Side-chain replacements in a minibinder against hydrolase M6_Spy0533

The target was hydrolase M6_Spy0533, from Nocardia.

Target sequence: MLTGEPISERVVAAVRAAVDAGAHVVITTGRTVLKTRPVLAELGLIEGHALCSNGAVHIDVAGGDPLTVHAFDPRPAVRALRDLFPEMILAAERVGIGTWATGFSPGEYDVGGEYLVVDDHTLCSEPTPRLNGWWPEGSTEELRRLLTFLRVPDAGWVYGEYGPWLTVSRLGVSKGWALERLRNALGVPASATLAIGDGYNDREMLGWAAHSVAMANGPAEIRDLADEVTADVTADGVAKILERWFRP

Starting binder sequence: MFEVKFEVKESLMLEFYNAIKGFFMFNAVMRIRLDGDMFKVTFTAKDLSDEEAKEFLKIVEEYVRRSQ

Computed backbone of the complex, before any changes:
């Protein structure tokens, strides 16, 4: 679903069928609010809830404004990351506005948002729900090895499958954590939950759901964690699952 | 204070950034916004000498030309 390619009509139709059947379809993503809005529009999701920045930002889809932001002080994380990765490009989300970053990071700019290249002091001048790190001169393997030494007591982090990236968030925040809070607010039984994911940042969500599904394009660890594996994103894996549960 | 505004094609922006990243030592801020396939860039620096500004502008001219 999050490949940068247009979402297939089959996936859009399957999402529609789930909504029409009374399901709460919640886009839960590592993307910022600004990057998530086009995805919601493409799927035809005009109301309900979305969880952005790995669960740190909760939006009312109809209202547009964030309902909740779980931010943290980035200074300890930036210090620790600079000790391990002196040249890492760091990017902090400015919810609904854009990004402050210590360099140009191709994956962190938002169409329609503002991107400022600033120093570390300015980057850390406000709390953020999402601090991203990109190590352009490093390898994925070396990043992961060095991250075993990362110690930030009030923050958690997850690395990406492709390239030397990580995302840092407030300790305890995850897609699974945010979905549990939303499930309780909506009055949905724990047994009535389905989650579909493909990334390391989906581990908590897949463990949280009563039925969990990994996409075939996800890492082996994620596929092994899930209750089942569906087709990859290029073969409409999401639609195949939703069609089984929500018949047209 | 030095300030310049220009546009760089999206496909060249990373290469451009790597060519000019050393100029951030001169107390600089760079604002960018993507419009179509072009980044609209504003670069400001407080501690840039006239000689350093000329060097920066030479790089900008090359990438503006390559973006056309």
């Amino acid at each position: 679903m999050l490949t940068g390619e247009p979402i297939s009509e089959r996936v859009v139709a399957a999402v529609r069928a789930a909504v029409d059947a009374g399901a709460h379809v919640v886009i839960t993503t590592g993307r910022t609010v600004l990057k998530t809005r086009p995805v919601l529009a493409e799927l035809g999701l005009i109301e309900g809830h979305a969880l952005c920045s790995n669960g740190a930002v909760h939006i009312d889809v109809a209202g547009g404004d964030p309902l909740t932001v779980h931010a943290f002080d980035p200074r300890p994380a930036v210090r620790a990351l600079r000790d391990l990765f002196p040249e890492m490009i760091l990017a902090a989300e400015r919810v609904g506005i854009g990004t402050w970053a210590t360099g140009f990071s191709p994956g962190e700019y938002d169409v329609g948002g503002e991107y400022l290249v600033v120093d570390d002091h300015t980057l850390c001048s406000e709390p953020t729900p999402r601090l991203n790190g990109w190590w352009p001169e490093g390898s994925t393997e070396e990043l992961r090895r060095l991250l075993t030494f990362l110690r930030v007591p009030d923050a958690g982090w997850v690395y990406g499958e492709y390239g030397p990236w990580l995302t840092v968030s407030r300790l305890g925040v995850s897609k699974g954590w945010a979905l549990e809070r939303l499930r309780n607010a909506l009055g949905v039984p724990a047994s009535a939950t389905l989650a579909i994911g493909d990334g390391y940042n989906d581990r908590e969500m897949l463990g949280w759901a009563a039925h969990s599904v990994a996409m075939a394009n996800g890492p082996a660890e994620i596929r092994d964690l899930a209750d089942e594996v569906t087709a990859d994103v290029t073969a409409d894996g999401v639609a195949k699952i939703l069609e089984r549960w929500f018949r047209p | 204070m030095f300030e310049v505004k220009f546009e760089v094609k999206e496909s060249l922006m990373l290469e451009f950034y790597n060519a000019i990243k050393g100029f951030f030592m001169f107390n600089a801020v760079m604002r960018i916004r993507l419009d179509g396939d072009m980044f609209k860039v504003t670069f400001t620096a407080k501690d840039l000498s006239d000689e350093e500004a000329k060097e920066f502008l030479k790089i900008v001219e090359e990438y503006v030309r390559r973006s056309q």

All structures and binding outcomes were computed from models of the complex, and none was measured.

Trial 1 applied R31A+I32F+F39W to the starting binder. Its R31 lay against target L116 and formed a salt bridge with E114, I32 touched target F104 and paired with the backbone of Y115, and F39 rested on target F104 and Y109. This form was predicted to perform far worse than the starting design, which remained the running best. It had no reliable bound pose. Two larger side chains may have crowded target F104 while alanine removed the charge pair.

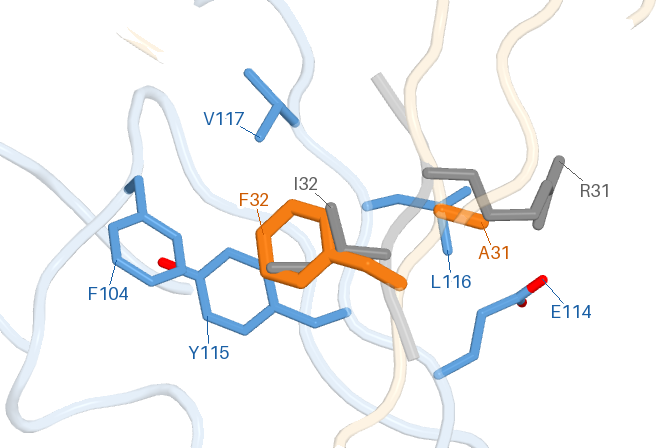
Binder I32F and R31A, with old side chains in gray and new ones in orange, beside target F104 and E114 to V117 in blue. Throughout, dashed lines are the polar contacts of just the one model drawn; the discussion ignores those that don't recur across predictions.

Trial 2 made Y17D+F24L in the binder's first helix, where Y17 touched target G103 and F104, and F24 touched target V117. The prediction placed the pair above the running best, and both replacements were carried forward. D17 kept the tyrosine's contacts and added a hydrogen bond to the backbone of target F104, while L24 still met V117. Elsewhere, binder V29 gained target V118 and binder L14 lost target P106. A short carboxylate suits an exposed backbone amide, which may explain the gain, although neither replacement was tested alone.

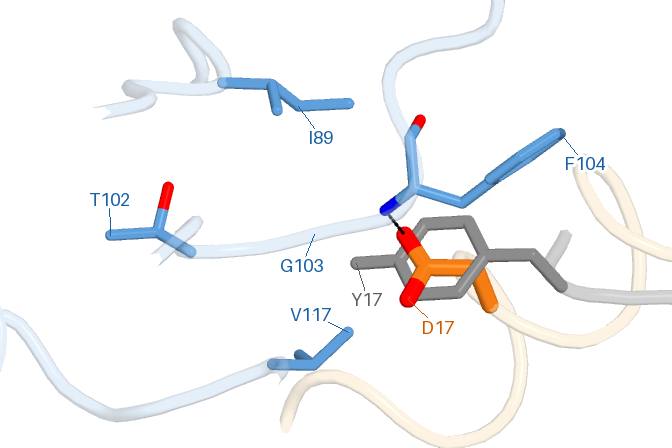
Binder Y17D beside target I89, T102, G103, F104 and V117.

Trial 3 made M30T+I32Y in the binder's second strand. M30 and I32 paired through backbone hydrogen bonds with target V117 and Y115 and packed against them, and I32 also reached target F104 and Y109. Introducing the pair sharply decreased predicted affinity, and no dependable complex emerged. Threonine offers less nonpolar surface than methionine, and tyrosine may have been too large for the space among the target's rings.

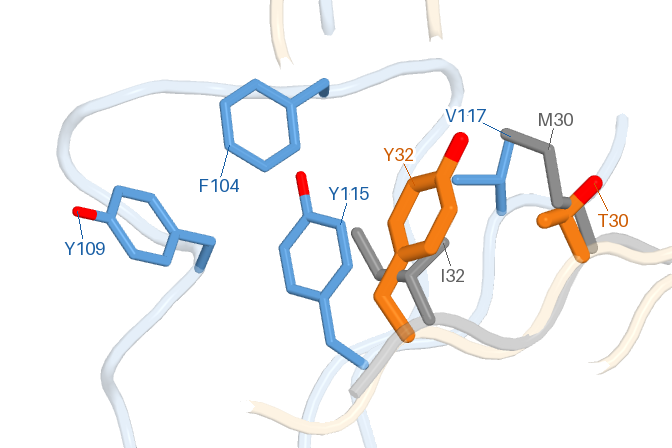
Binder I32Y and M30T beside target F104, Y109, Y115 and V117.

Trial 4, M30L+I32E, changed the same two residues facing target V117 and Y115. With these in place, the binder was expected to underperform the running best by a wide margin. Its position on the target was uncertain. Leucine is a mild substitute for methionine, so the likelier cost was burying a charged glutamate among aromatic side chains.

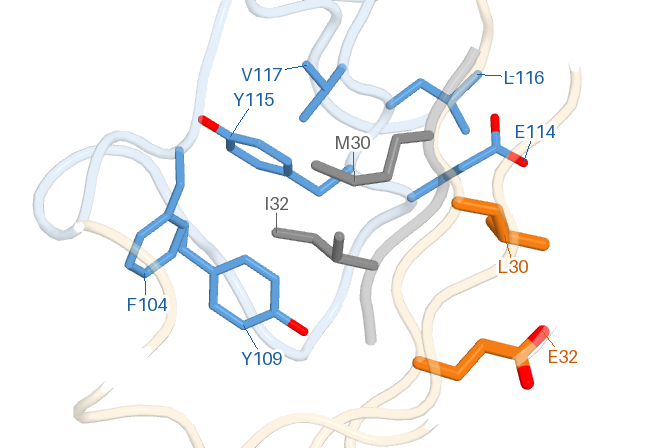
Binder M30L and I32E, laid onto the earlier pose, near target F104, Y109, Y115 and V117.

Trial 5 made V29I+R31S. Binder V29 lay on target L116 and V118, and R31 ran past target L116 to pair with E114. Compared with the running best, modelled binding was weaker. I29 kept the valine's partners, but S31 only grazed target Y115 and L116. The loss probably came from giving up arginine, whose long stem covered the leucine while its charged tip met the glutamate.

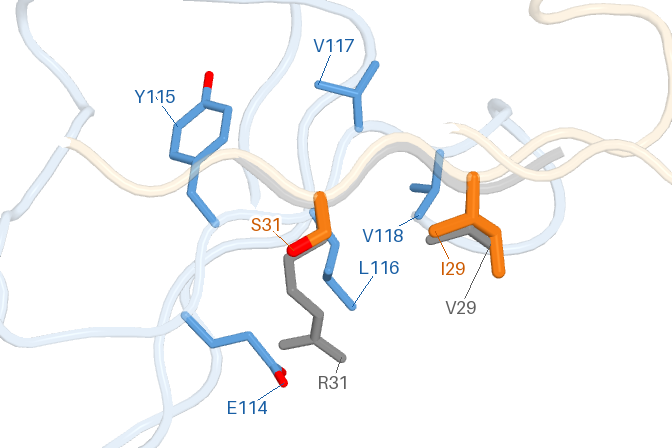
Binder V29I and R31S along target E114 to V118.

Trial 6 combined M13A+R31K+I32L. Binder M13 touched target F104, R31 met target E114 and L116, and I32 sat among target F104, Y109 and Y115. This form was predicted to perform worse than the running best. A13 still touched target F104, K31 kept target L116 but lost the salt bridge, and L32 traded target Y109 for V117. Nearby contacts also shifted, with binder L14 leaving target F104 and L34 losing its backbone hydrogen bond to target Y109. Lysine's shorter reach may have contributed, but the cause was not isolated.

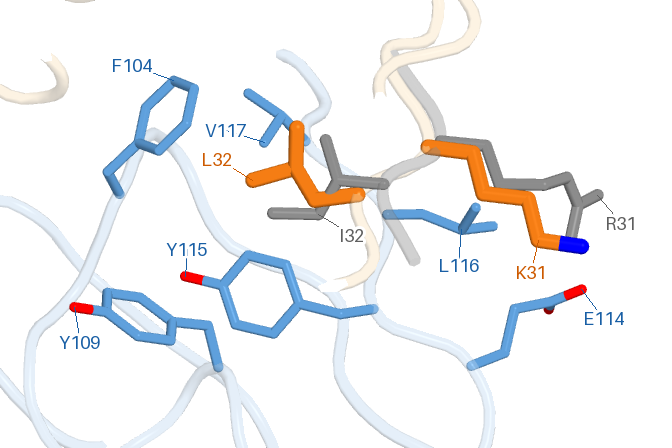
Binder I32L and R31K beside target F104, Y109 and E114 to V117.

Trial 7 made L14Q+V29A+R31V. Binder L14 rested on target F104 and W134, while V29 and R31 together covered target E114, L116 and V118. The calculation put this variant far below the running best and gave no trustworthy pose. A polar amide against aromatic rings, a trimmed nonpolar contact and a missing salt bridge could each have played a part.

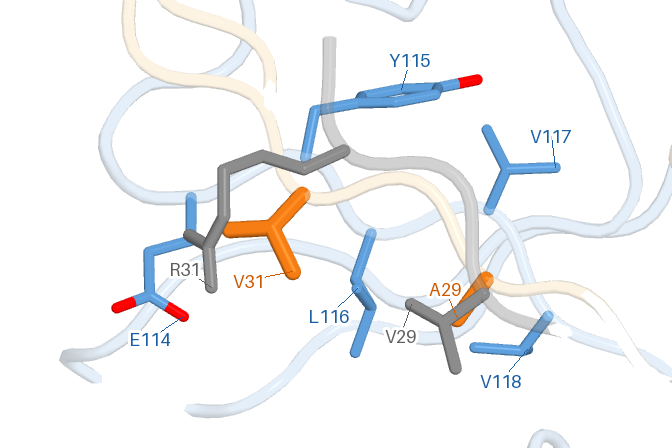
Binder R31V and V29A along target E114 to V118.

Trial 8 made L24A+R31K, changing the binder leucine on target V117 and the arginine on target E114 and L116. These replacements greatly decreased computed affinity. A24 made no lasting contact, and K31 again held target L116 without pairing with E114. Positive charge alone seemed insufficient at position 31, and alanine was probably too short to reach the target from position 24.

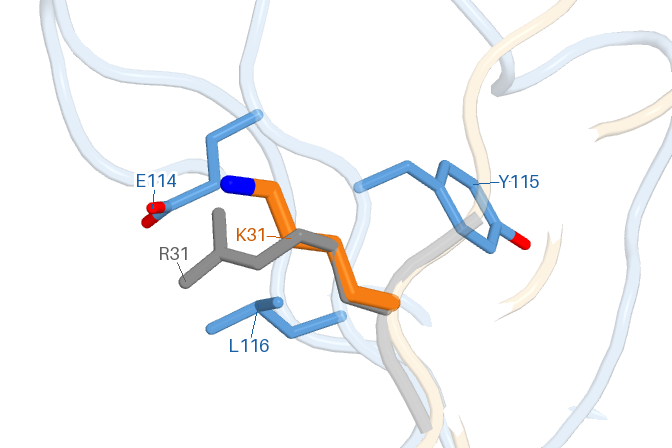
Binder R31K beside target E114, Y115 and L116.

Trial 9 made V29S+R33I+F39R. Binder V29 touched target L116 and V118, R33 only brushed target Y109, and F39 lay against target F104 and Y109. With all three in place, the binder fell far short of the running best in the prediction. It could not be placed reliably, plausibly because two nonpolar contacts had become polar or charged.

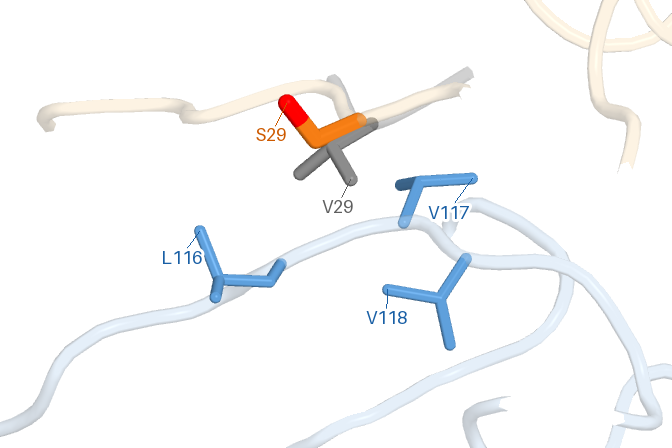
Binder V29S, laid onto the earlier pose, beside target L116, V117 and V118.

Trial 10 made D17L+F39Y. Binder D17 touched target G103 and hydrogen bonded to the F104 backbone, and F39 touched target F104 and Y109. Predicted binding was about equivalent to that of the running best, which was retained. The binder took a different pose, with L17 on target F104 and Y109, and Y39 on Y109 alone. New nonpolar packing may have offset the lost hydrogen bond, but the result said little about either replacement in the original pose.

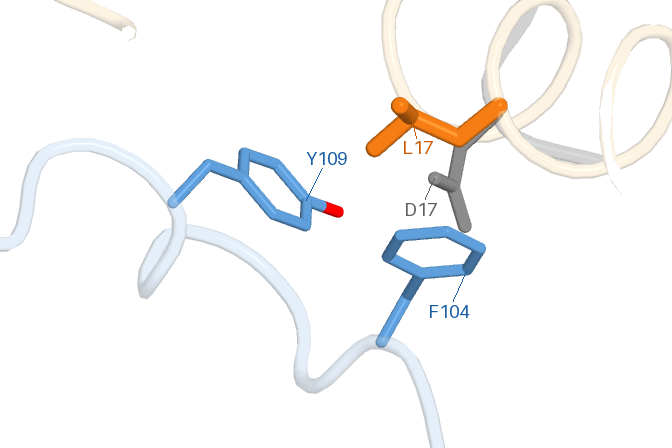
Binder D17L beside target F104 and Y109, with the old binder laid onto the new pose.

Trial 11, V29F+R33A+F39L, changed the binder valine on target L116 and V118, the arginine skimming target Y109, and the phenylalanine on target F104 and Y109. This form was predicted to perform far worse than the running best. F29 reached only target L116, A33 had no stable contact, and L39 kept both partners. Binder I32 also lost target F104, and L34 lost its hydrogen bond to target Y109, suggesting that the altered side-chain sizes had unsettled the strand.

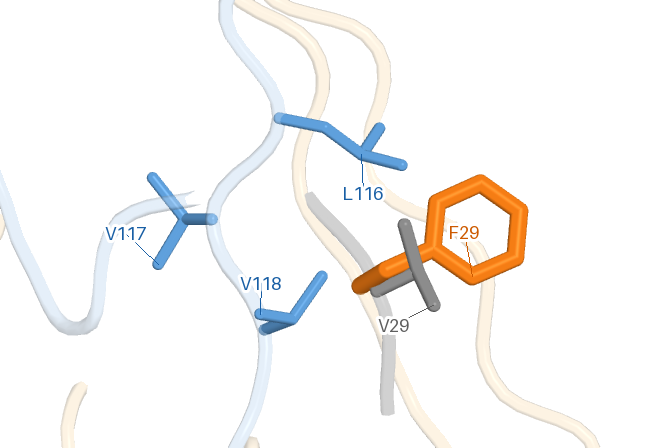
Binder V29F beside target L116, V117 and V118.

Trial 12 made A28K+F39E. Binder A28 lightly touched target V117, V118 and D119, while F39 met target F104 and Y109. The prediction placed the pair far below the running best, with no well-defined complex. As in trial 9, a charge at position 39 probably suited the aromatic surface poorly, though the lysine could also have interfered.

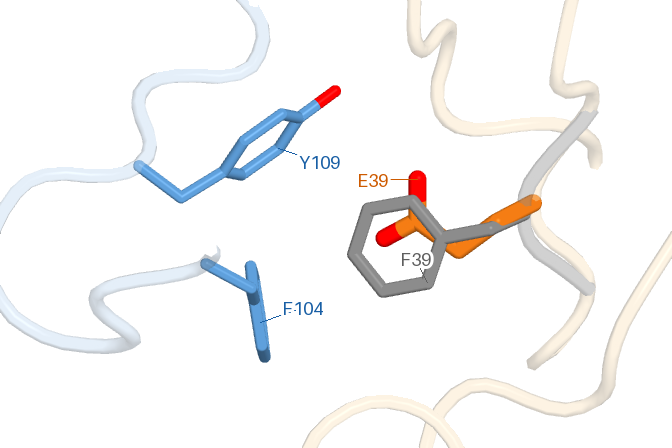
Binder F39E, laid onto the earlier pose, beside target F104 and Y109.

Trial 13 made D17E+L24V, at the binder aspartate bonded to the backbone of target F104 and the leucine on target V117. Introducing the pair decreased predicted affinity steeply and left the pose unresolved. Both replacements preserved chemical class, so geometry was the likely problem. Glutamate holds its charge farther out, and valine is shorter than leucine and less favorable in a helix.

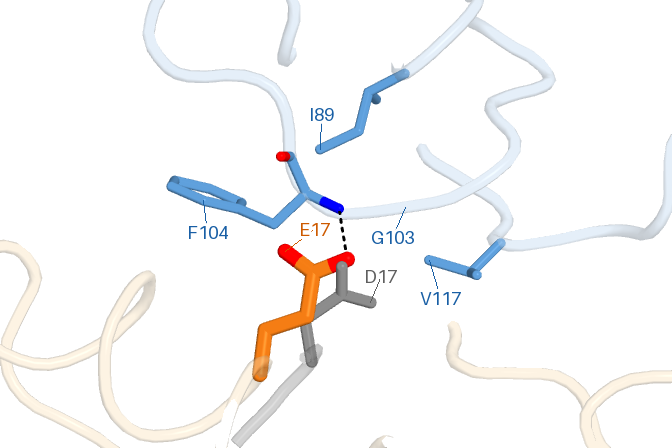
Binder D17E beside target I89, G103, F104 and V117.

Trial 14 made N18R+R33K+T44V. Binder N18 and T44 had no persistent target contact, and R33 only grazed target Y109. With these in place, the binder was predicted to outperform the running best, and all three were carried forward. R18 formed a salt bridge with target E137, K33 hydrogen bonded to the backbone of target V111, and V44 stayed out of the interface. The gain plausibly came from adding polar contacts around an intact nonpolar center, although the share of each replacement was unknown.

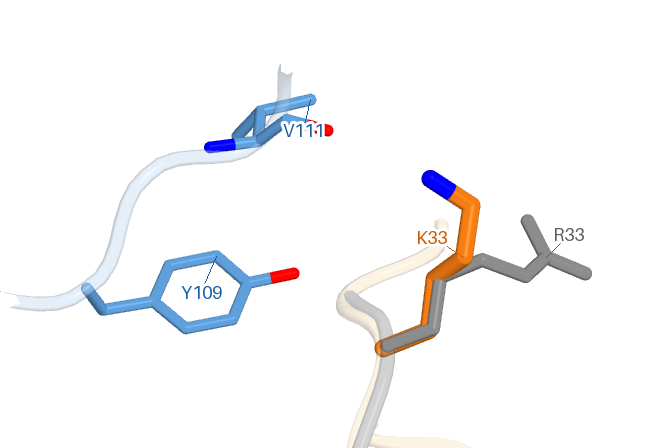
Binder R33K beside target Y109 and V111.

Trial 15 made M13L+K21L+R31F. In the running best, M13 touched target F104, while K21 and R31 formed salt bridges with target E87 and E114, respectively. By comparison, the variant's modelled binding was far weaker. No convincing pose was found. Neither leucine nor phenylalanine can pair with a carboxylate, so removing both bridges was a likely cause.

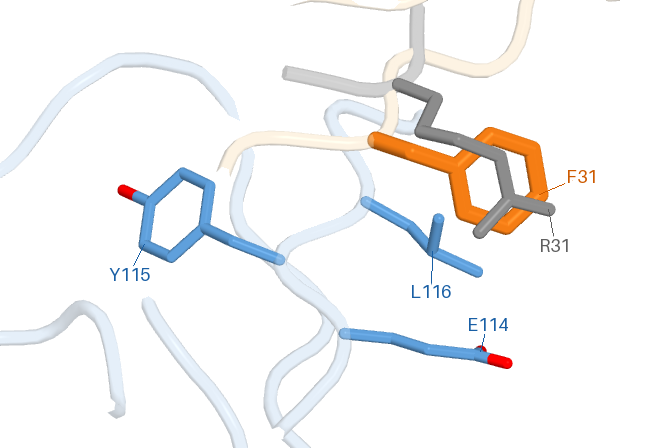
Binder R31F beside target E114, Y115 and L116.

Trial 16 made L14F+L34K. Binder L14 touched target F104 and W134, and L34 both leaned on target Y109 and made a backbone hydrogen bond to it. This form was expected to perform far worse than the running best. F14 kept its partners and added target P136. K34 still touched target Y109 but lacked the hydrogen bond, and binder I32 lost that tyrosine too. A looser fit around target Y109 may have outweighed the extra contact.

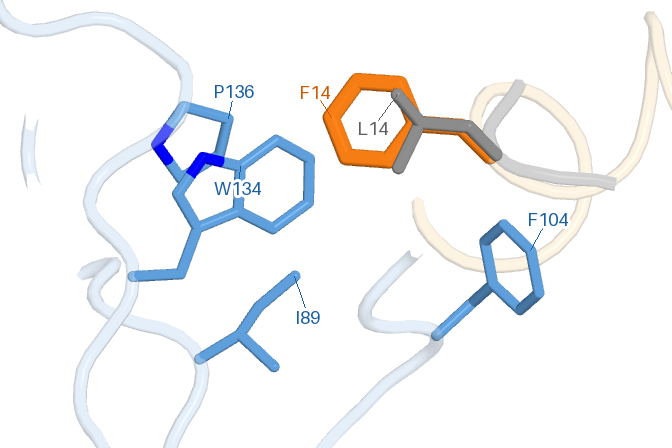
Binder L14F beside target I89, F104, W134 and P136.

Trial 17 made V4T+I32L. Binder V4 had no regular target contact, whereas I32 touched target F104, Y109 and Y115. The calculation placed the pair roughly level with the running best, and it was not adopted. T4 stayed clear of the target, and L32 kept the backbone pairing while again exchanging target Y109 for V117. Leucine thus appeared tolerable here, which pointed to M13A or R31K as the likelier source of the loss in trial 6.

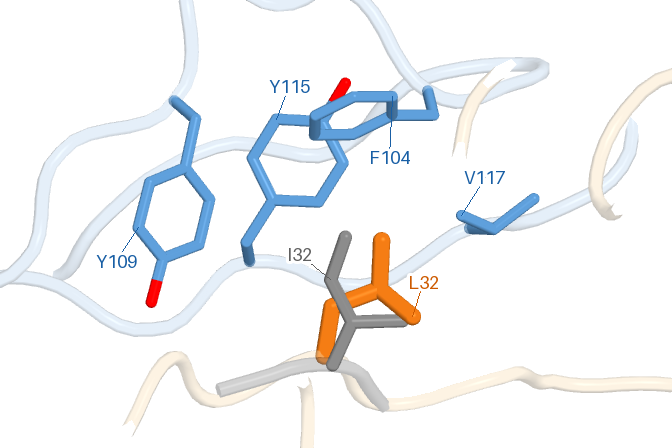
Binder I32L beside target F104, Y109, Y115 and V117.

Trial 18 made L34K+V41I. Binder L34 lay on target Y109 and hydrogen bonded to it, while V41 made no sustained contact. Introducing the pair greatly decreased predicted affinity. K34 again kept the packing without the bond. Binder I32 lost target F104 and Y109, and binder K21 lost its bridge to E87, although I32 gained target V117 and L14 gained target P106. L34K was shared with trial 16, making it the likelier cause, though it was never tried alone.

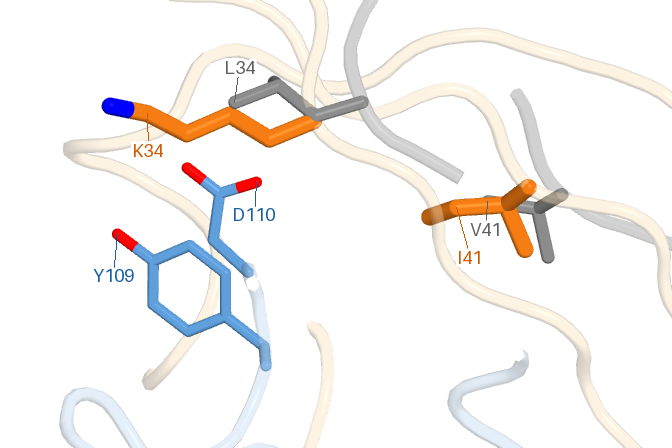
Binder L34K and V41I with target Y109 and D110.

The best design overall came from trial 14. It carried Y17D+N18R+F24L+R33K+T44V and was predicted to bind far better than the starting design.

Final binder sequence: MFEVKFEVKESLMLEFDRAIKGFLMFNAVMRIKLDGDMFKVTFVAKDLSDEEAKEFLKIVEEYVRRSQ

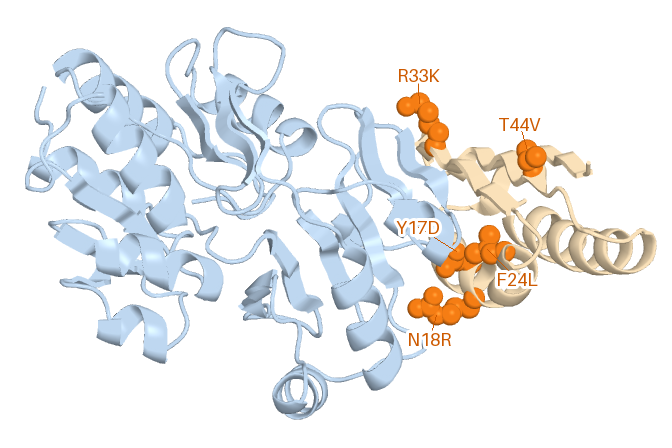
The final complex, with the target in pale blue, the binder in pale orange and side chains that differ from the start as orange spheres.

The predictions favored a binder strand paired with the backbone of target Y115 and V117 through positions 32 and 30, next to a nonpolar cluster covering target F104 and Y109. That cluster comprised binder M13, L14, L34 and F39, with isoleucine or leucine at position 32. Medium-sized nonpolar side chains, binder L24, V29 and M30, suited the stretch from target L116 to V118.

Around this center, the predictions favored polar side chains of suitable reach: aspartate at binder position 17 for the backbone of target F104, lysine at 33 for the backbone of target V111, and binder R18, K21 and R31 for target E137, E87 and E114. They disfavored variants with a ring or charge at 32, a charge at 34 or 39, a side chain smaller than leucine at 24, or any tested substitute for arginine at 31, including lysine. Because every trial combined replacements, these preferences for single positions remained inferences.